The binder covers a surface of the DUF3168 domain-containing protein from Stakelama marina that is made up of helices, an adjoining stretch of strand and nearby loops.

Target sequence: MSASVGQAGAPELRFPVDWETLTPLPYRDPPKITSQMTDFVGREILTGGCSRPTKVNGHRELRVDVAVLLSADAEIRATVPHAVHCPTVEQFTAGLVTTFARNNLKADPGAAAGWYRATVVYVWDN

Starting binder, a minibinder of 67 residues: MLSSMSIDGLMRFFLRIFQHIRKYLEKLEKKGNDKEAEKFFVRLNRLQIDFFDFLPDMIEEEEKKEQ

Here is the predicted structure of the unmutated complex.
Amino acid sequence: MSASVGQAGAPELRFPVDWETLTPLPYRDPPKITSQMTDFVGREILTGGCSRPTKVNGHRELRVDVAVLLSADAEIRATVPHAVHCPTVEQFTAGLVTTFARNNLKADPGAAAGWYRATVVYVWDN
Amino acid sequence: MLSSMSIDGLMRFFLRIFQHIRKYLEKLEKKGNDKEAEKFFVRLNRLQIDFFDFLPDMIEEEEKKEQ
């Protein structure tokens, strides 16, 4: 019997870089991004020299992916934001995901432990 | 000093603290100190939740001053 030697460290802070294979975080109720959240991020982008939001047909958008490590009992063990070259926006988004997921994940018996992907999209009207 | 900070400044200050804690946790993980790292992750999650629960009250109070 061949054992795959996984990383022994918990919570496995080194995140695999293959974002496309991550299962989306299974929210029970999809979170809503408030104007206060969006306004803060917008101000951080302008003052922090961060990556500019993508212009999409009269709107601007910034997509921030957050990798979320769940234990078998659906508790969040770690969050790792995908870099957008704006550390405060990255950490802010990771914090939001933790709040959004609190008591808000679909309860499956034996839900798989592992890494999931949460995506937050900030939108500005122009 | 604190009285001169904007809400954005205060947010940035705490978010940088969270970033530093995460870097410390990465160092603990590299040393194989898994139980200690887990304790700090639990505390970090609690701190982030408490901070984000507190945030709406701070914004609401600032908006009243701007009337």
């Amino acid at each position: 019997m061949s054992a795959s030697v996984g990383q022994a460290g918990a919570p496995e802070l080194r995140f695999p870089v293959d974002w496309e294979t991550l299962t989306p975080l299974p929210y029970r109720d999809p979170p809503k991004i408030t104007s206060q959240m969006t306004d803060f991020v917008g101000r951080e982008i302008l003052t922090g020299g961060c990556s500019r939001p993508t212009k999409v047909n009269g709107h601007r958008e910034l997509r921030v992916d957050v990798a979320v490590l769940l234990s078998a009992d659906a508790e969040i063990r770690a969050t790792v934001p995908h870099a957008v070259h704006c550390p405060t926006v990255e950490q802010f988004t990771a914090g939001l995901v933790t709040t959004f997921a609190r008591n808000n994940l679909k309860a499956d018996p034996g839900a798989a432990a592992g890494w999931y992907r949460a995506t937050v999209v900030y939108v500005w009207d122009n | 000093m604190l009285s001169s900070m904007s809400i954005d400044g205060l947010m940035r200050f705490f978010l940088r603290i969270f970033q530093h804690i995460r870097k410390y946790l990465e160092k603990l993980e590299k040393k194989g100190n898994d139980k200690e790292a887990e304790k700090f992750f639990v505390r970090l999650n609690r701190l982030q939740i408490d901070f984000f629960d507190f945030l709406p009250d701070m914004i609401e109070e600032e908006e009243k001053k701007e009337q």

Every structure and outcome here comes from computation, and none from a laboratory measurement. Each step edits the template, meaning the best design so far, and is compared with it. The first template is the starting binder, which has no reliably predicted position on the target.

## Step 1: L15R and E26N

Q: How does the binder fare with L15R and E26N, both in its first helix?

A: It ranks worse. A hydrophobic side chain becomes charged and an acidic one neutral, but neither version settles into a dependable pose. Contacts cannot explain the drop, and neither edit can be blamed alone.

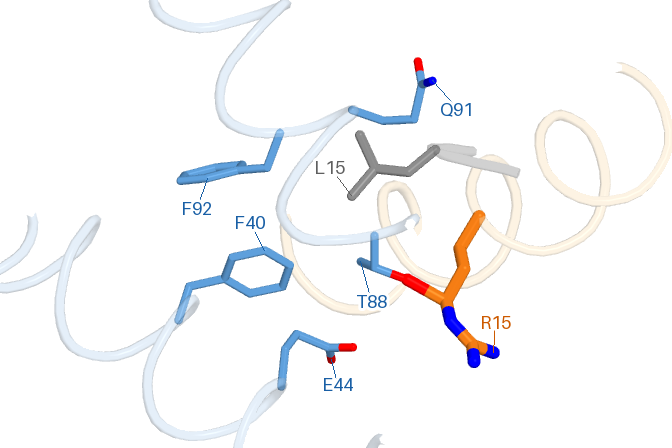
L15R near target F40, T88, Q91 and F92, with the old side chain gray, the new one orange and the target's residues blue. Only one of the repeated predictions is pictured each time, with dashes for its possible hydrogen bonds; only those that persist from model to model count as bonds in the text.

## Step 2: L15Y and R22E

Q: What happens when the first helix takes L15Y and R22E?

A: Predicted binding is weaker. The pair adds a bulky ring and reverses a charge, while the binder's placement stays uncertain. The effects cannot be separated, and both edits are dropped.

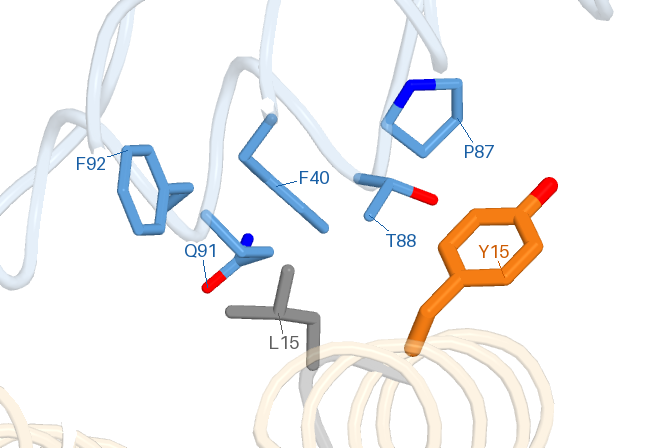
L15Y beside target F40, P87, T88, Q91 and F92.

## Step 3: F18M

Q: What does F18M, a ring traded for a flexible chain in the first helix, do?

A: The rank holds about level. M18 only grazes target Q91, and the template offers no trustworthy pose for comparison. F18 stays.

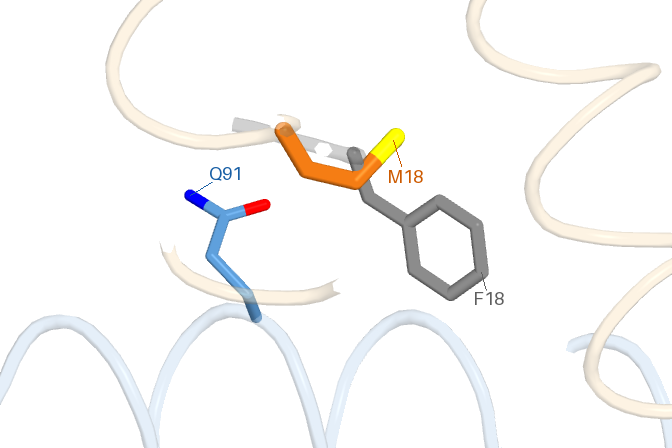
F18M next to target Q91.

## Step 4: E26Q

Q: How does the design respond when E26Q removes a charge from the first helix?

A: Computed binding is essentially unchanged. Q26 keeps glutamate's length and brushes target V80, apparently too lightly to matter. The edit is not kept.

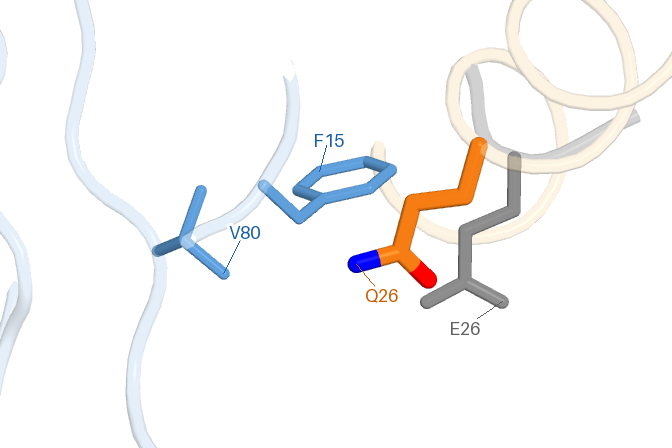
E26Q near target F15 and V80, with the old binder laid onto the new pose.

## Step 5: L15M

Q: What comes of L15M, which keeps this first-helix position hydrophobic?

A: The design ranks about the same. M15 rests against target T88, Q91 and F92, whereas L15 had no settled placement. These contacts bring no clear gain, so leucine remains.

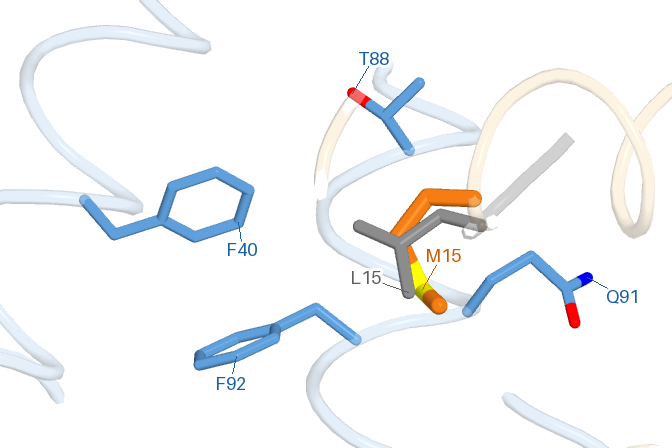
L15M among target F40, T88, Q91 and F92.

## Step 6: Q19Y

Q: How does Q19Y, which puts a ring on the first helix, compare?

A: Predicted binding is far stronger. Where Q19 belonged to a binder with no dependable pose, Y19 lies against target P87 and Q91. Aromatic rings pack well on proline, and this broad contact may help fix the helix in place. Q19Y enters the template.

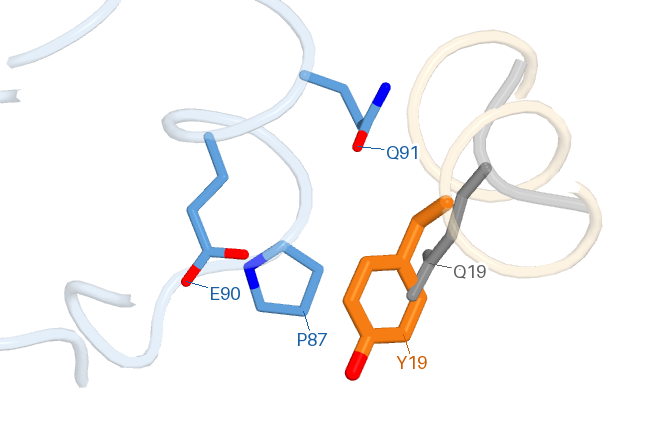
Q19Y beside target P87, E90 and Q91.

## Step 7: E63Y

Q: What is the effect of E63Y, in the binder's C-terminal tail?

A: Computed binding goes down. E63 only skims target Q36, while Y63 packs against target M37, T99 and F100. However, the pose shifts and binder E29 loses its packing on target R14. The new contacts may come at the expense of the overall fit, and E63 stays.

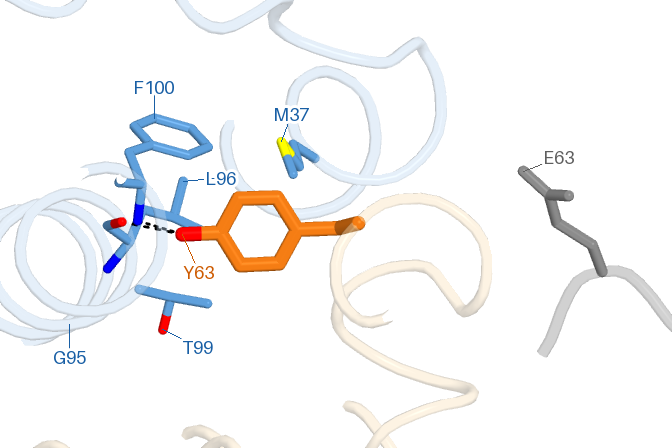
E63Y near target M37, T99 and F100, with the old binder laid onto the new pose.

## Step 8: F52Y

Q: How much does F52Y, adding a hydroxyl in the second helix, matter?

A: The design ranks far worse. F52 sits on target F92, G95 and L96, whereas Y52 meets A94, G95 and T98 in a shifted pose. Binder R22 loses target P81 and its salt bridge to E90, and binder F41 leaves target L13. The nonpolar site probably accommodates a hydroxyl poorly, so F52 is retained.

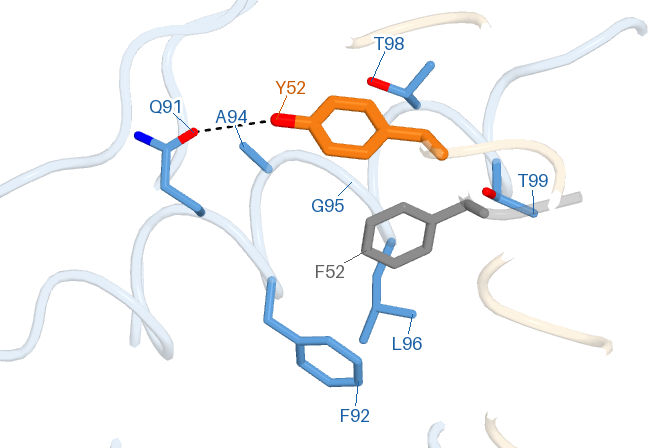
F52Y with target F92, A94, G95, L96 and T98.

## Step 9: E29V

Q: What follows from E29V, late in the first helix?

A: Computed binding goes up. E29 packs on target L13 and R14 and hydrogen-bonds to the R14 backbone. V29 gives up R14 and sits against L13 and F15. A small nonpolar side chain seems to suit these hydrophobic loop residues enough to outweigh the lost bond. The template now carries Q19Y and E29V.

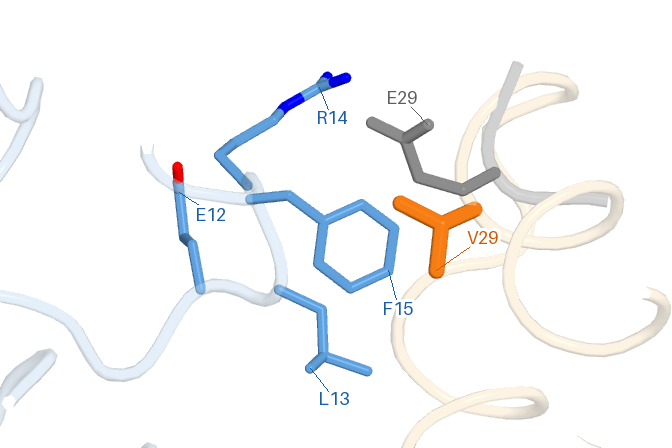
E29V against target L13, R14 and F15.

## Step 10: A37M

Q: How does A37M, a longer side chain in the second helix, turn out?

A: Predicted binding is weaker. A37 lightly touches target L13, but M37 finds no lasting partner on the target. The extra length buys no packing, though the contacts say little about why it hurts. Alanine stays.

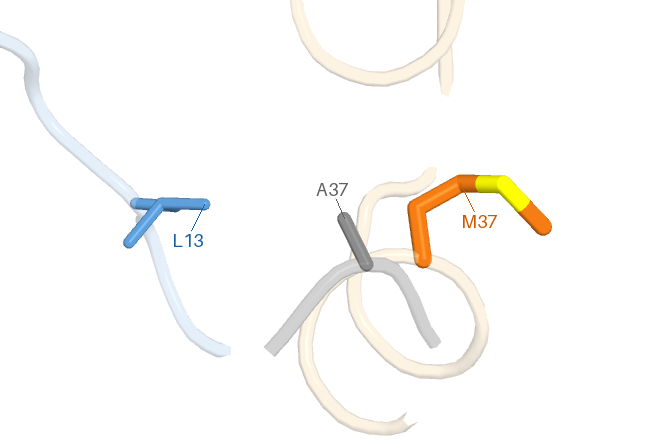
A37M near target L13.

## Step 11: E26Y and E38R

Q: Where do E26Y in the first helix and E38R in the second leave the design?

A: It ranks far worse. Position 26 moves from target F15 to W115. E38 forms a salt bridge with target R77, while R38 holds no steady contact. Binder V29 and F41 also lose target F15, and binder R22 its bridge to target E90. The charge reversal is a plausible cause, but this step cannot separate the edits. Neither is kept.

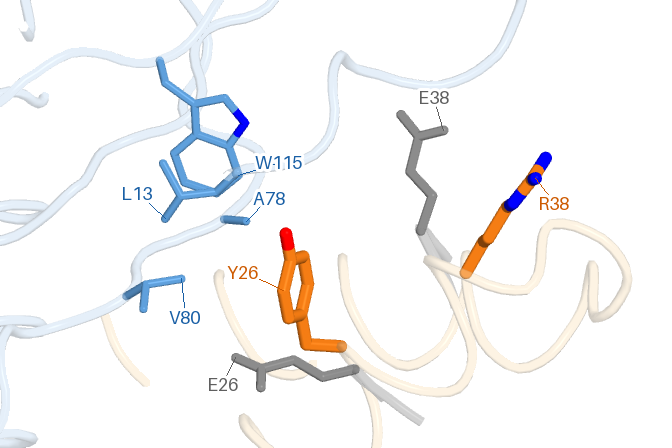
E26Y and E38R with target L13, A78, V80 and W115, the old binder laid onto the new pose.

## Step 12: Q48D

Q: What does the shorter, acidic side chain of Q48D do in the second helix?

A: Computed binding falls sharply. D48 hydrogen-bonds to target Q91, as Q48 does, and adds packing on G95. Elsewhere, binder Y19 loses target Q91, and binder R22 swaps its E90 salt bridge for hydrogen bonds to target T79. A charge here may be costly to bury and may unsettle the packing around Q91. Q48 remains.

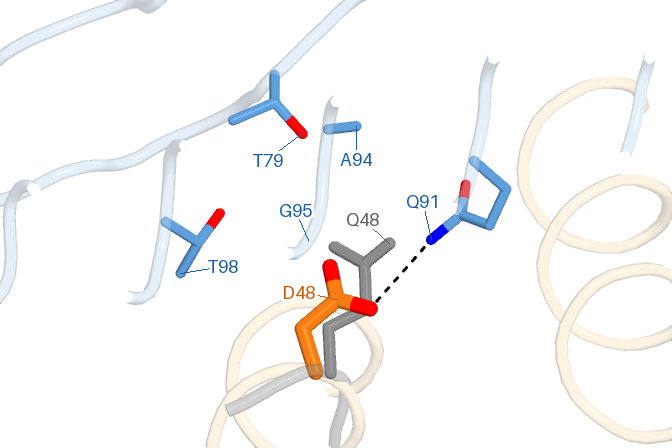
Q48D with target T79, Q91, A94, G95 and T98.

## Step 13: F18M

Q: How does F18M fare in a first helix that now has Y19 and V29?

A: Predicted binding hardly changes. F18 packs on target Q91, M18 only brushes it, and binder R16 loses target T88. These contacts appear to contribute little, and the template keeps F18.

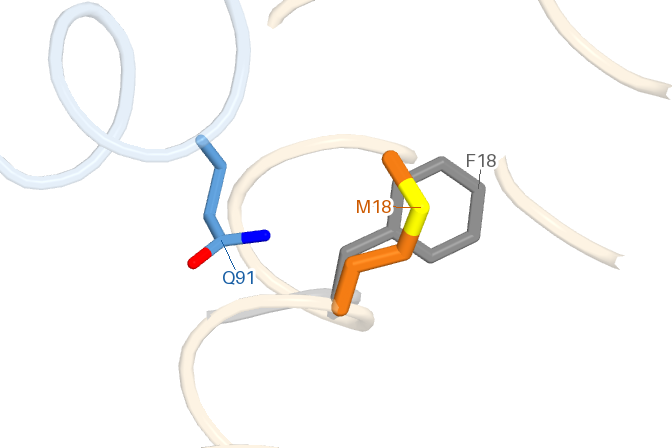
F18M alongside target Q91.

## Step 14: Y19P

Q: What results from Y19P, in the middle of the first helix?

A: The design ranks worse. P19 still touches target P87 and Q91, but binder D8 loses target F40 and its salt bridge to R43, and binder M11 loses target F92. Binder R12 gains target F40 while nearing the like-charged R43, and binder K30 gains target F15. Proline lacks the backbone hydrogen a helix needs, so it may distort this one. Y19 stays.

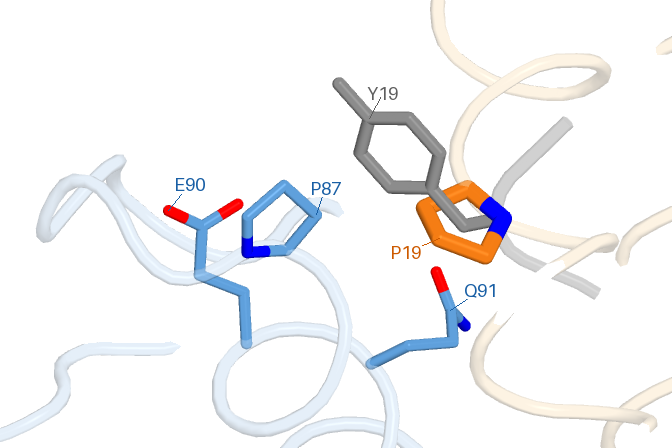
Y19P next to target P87, E90 and Q91.

## Step 15: E26Y and K30E

Q: What happens with E26Y and K30E, a turn apart in the first helix?

A: Predicted binding is stronger. E26 packs on target F15, and Y26 covers both F15 and V80. Position 30 has no steady target contact before or after. Binder R22 trades its E90 salt bridge for hydrogen bonds to target T79, and binder N45 gains target T98. Binder F41 loses target F15, and binder Q48 its bond to target Q91. The ring's wider nonpolar contact could explain the gain, but neither edit is tested alone. Both join the template.

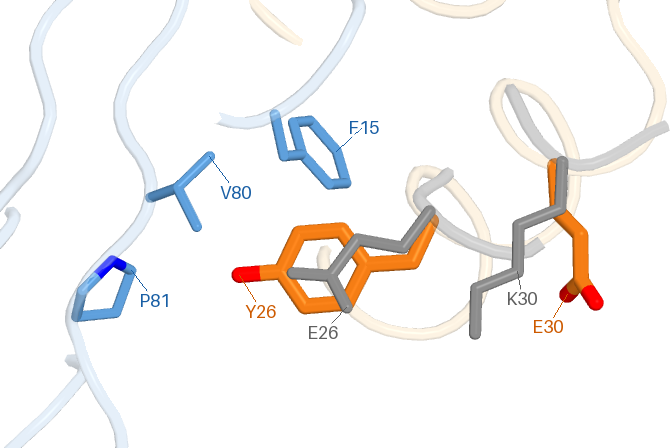
E26Y and K30E near target F15, V80 and P81.

## Step 16: E38R

Q: What does E38R, in the second helix, do by itself?

A: The design ranks far worse. E38 packs on target R77 and pairs with its charge, whereas R38 contacts L13 instead. Binder R22 loses packing on target Q91, and binder N45 on target T98. Replacing attraction with repulsion probably explains the fall, and may also account for step 11. E38 is retained.

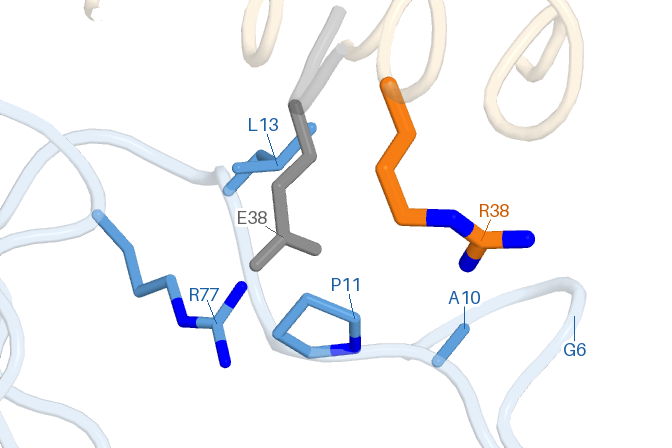
E38R with target P11, L13 and R77.

## Step 17: D8Y

Q: How does D8Y, early in the first helix, compare?

A: Computed binding goes down. Y8 packs on target F40 and R43, as D8 does, but cannot make the salt bridge to R43. Binder M58 also loses its backbone hydrogen bond to target T34 and its packing on Q36 and M37. The charge pair seems worth more than a ring, and D8 stays.

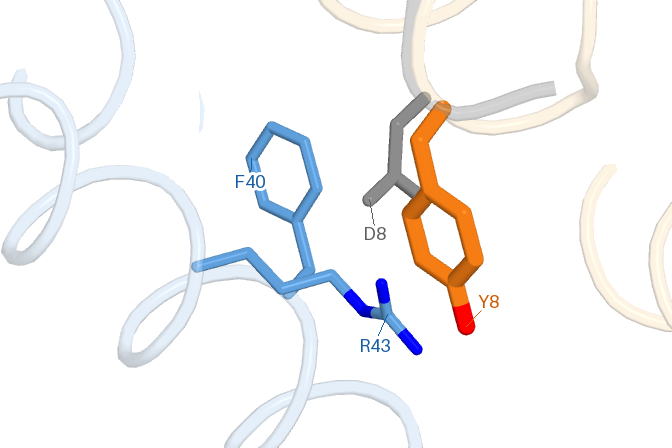
D8Y against target F40 and R43.

## Step 18: I49E

Q: What is the outcome of I49E, which adds an acid to the second helix?

A: Predicted binding is weaker. I49 packs on target T98 and R102. E49 keeps T98 and replaces the R102 packing with a salt bridge. That pairing apparently does not repay the lost hydrophobic contact, so isoleucine remains.

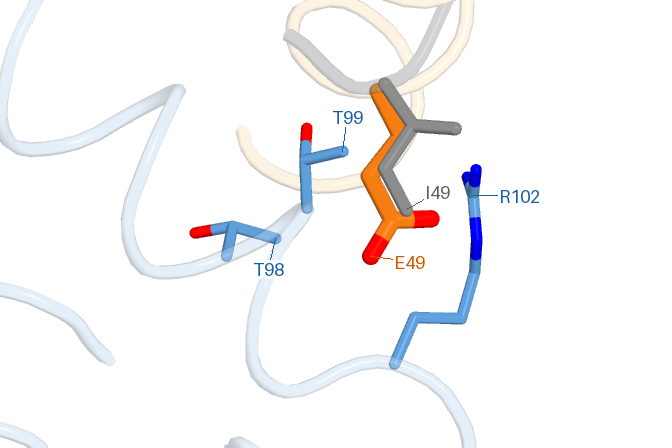
I49E with target T98, T99 and R102.

## Step 19: L15V

Q: How does the design take L15V, a shorter side chain in the first helix?

A: It ranks far worse. L15 spans target F40, T88, Q91 and F92, and V15 no longer reaches F40. Binder D8 also loses F40, and binder M58 loses target T34 and Q36. Binder N45 gains a hydrogen bond to the target I76 backbone and binder I59 touches target Q36, without making up the loss. Reach probably matters, which fits the longer methionine being tolerated in step 5, and valine also favors helices less. L15 stays.

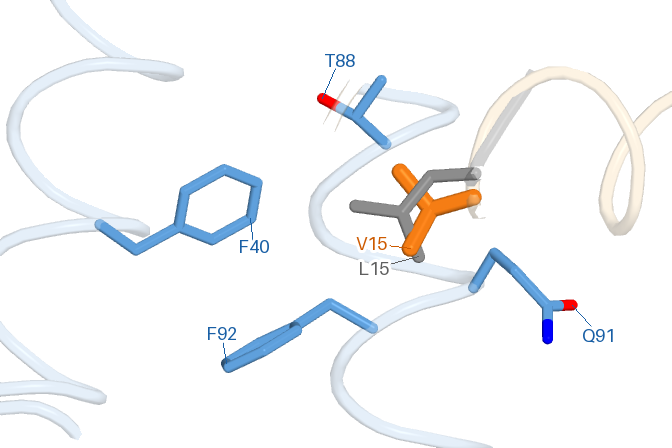
L15V among target F40, T88, Q91 and F92.

## The resulting design

The best design carries Q19Y, E26Y, E29V and K30E. It ranks far better than the start, and its predicted interface is confident.

Final sequence: MLSSMSIDGLMRFFLRIFYHIRKYLYKLVEKGNDKEAEKFFVRLNRLQIDFFDFLPDMIEEEEKKEQ

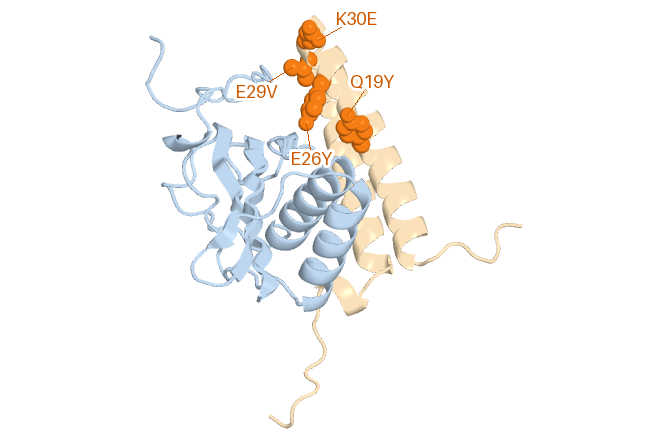
The whole final complex, with the target pale blue, the binder pale orange and the side chains that differ from the start as orange spheres.

## What this target wants from a binder

The predictions favor a hydrophobic center over target F40, F92, G95 and L96, supplied by leucine at binder position 15 and phenylalanine at 52. Beside it, they favor tyrosine at 19 on target P87 and Q91, neutral glutamine at 48, and isoleucine at 49 on target T98 and R102. Target L13, F15 and V80 suit valine at binder 29 and probably tyrosine at 26, although that gain comes together with K30E.

Acids are favored at binder 8 and 38, opposite target R43 and R77. The modelled interface also includes binder R12 paired with target E44, binder R22 bonded to target T79 and Q91, and binder M11, F41, M58 and E61, though none of these is tested alone. Position 18 accepts phenylalanine or methionine.

The predictions argue against valine at binder 15, proline at 19, methionine at 37, arginine at 38, aspartate at 48, glutamate at 49, and tyrosine at 8, 52 or 63. A new salt bridge or extra packing does not by itself raise predicted binding, so each edit needs weighing against the contacts it costs.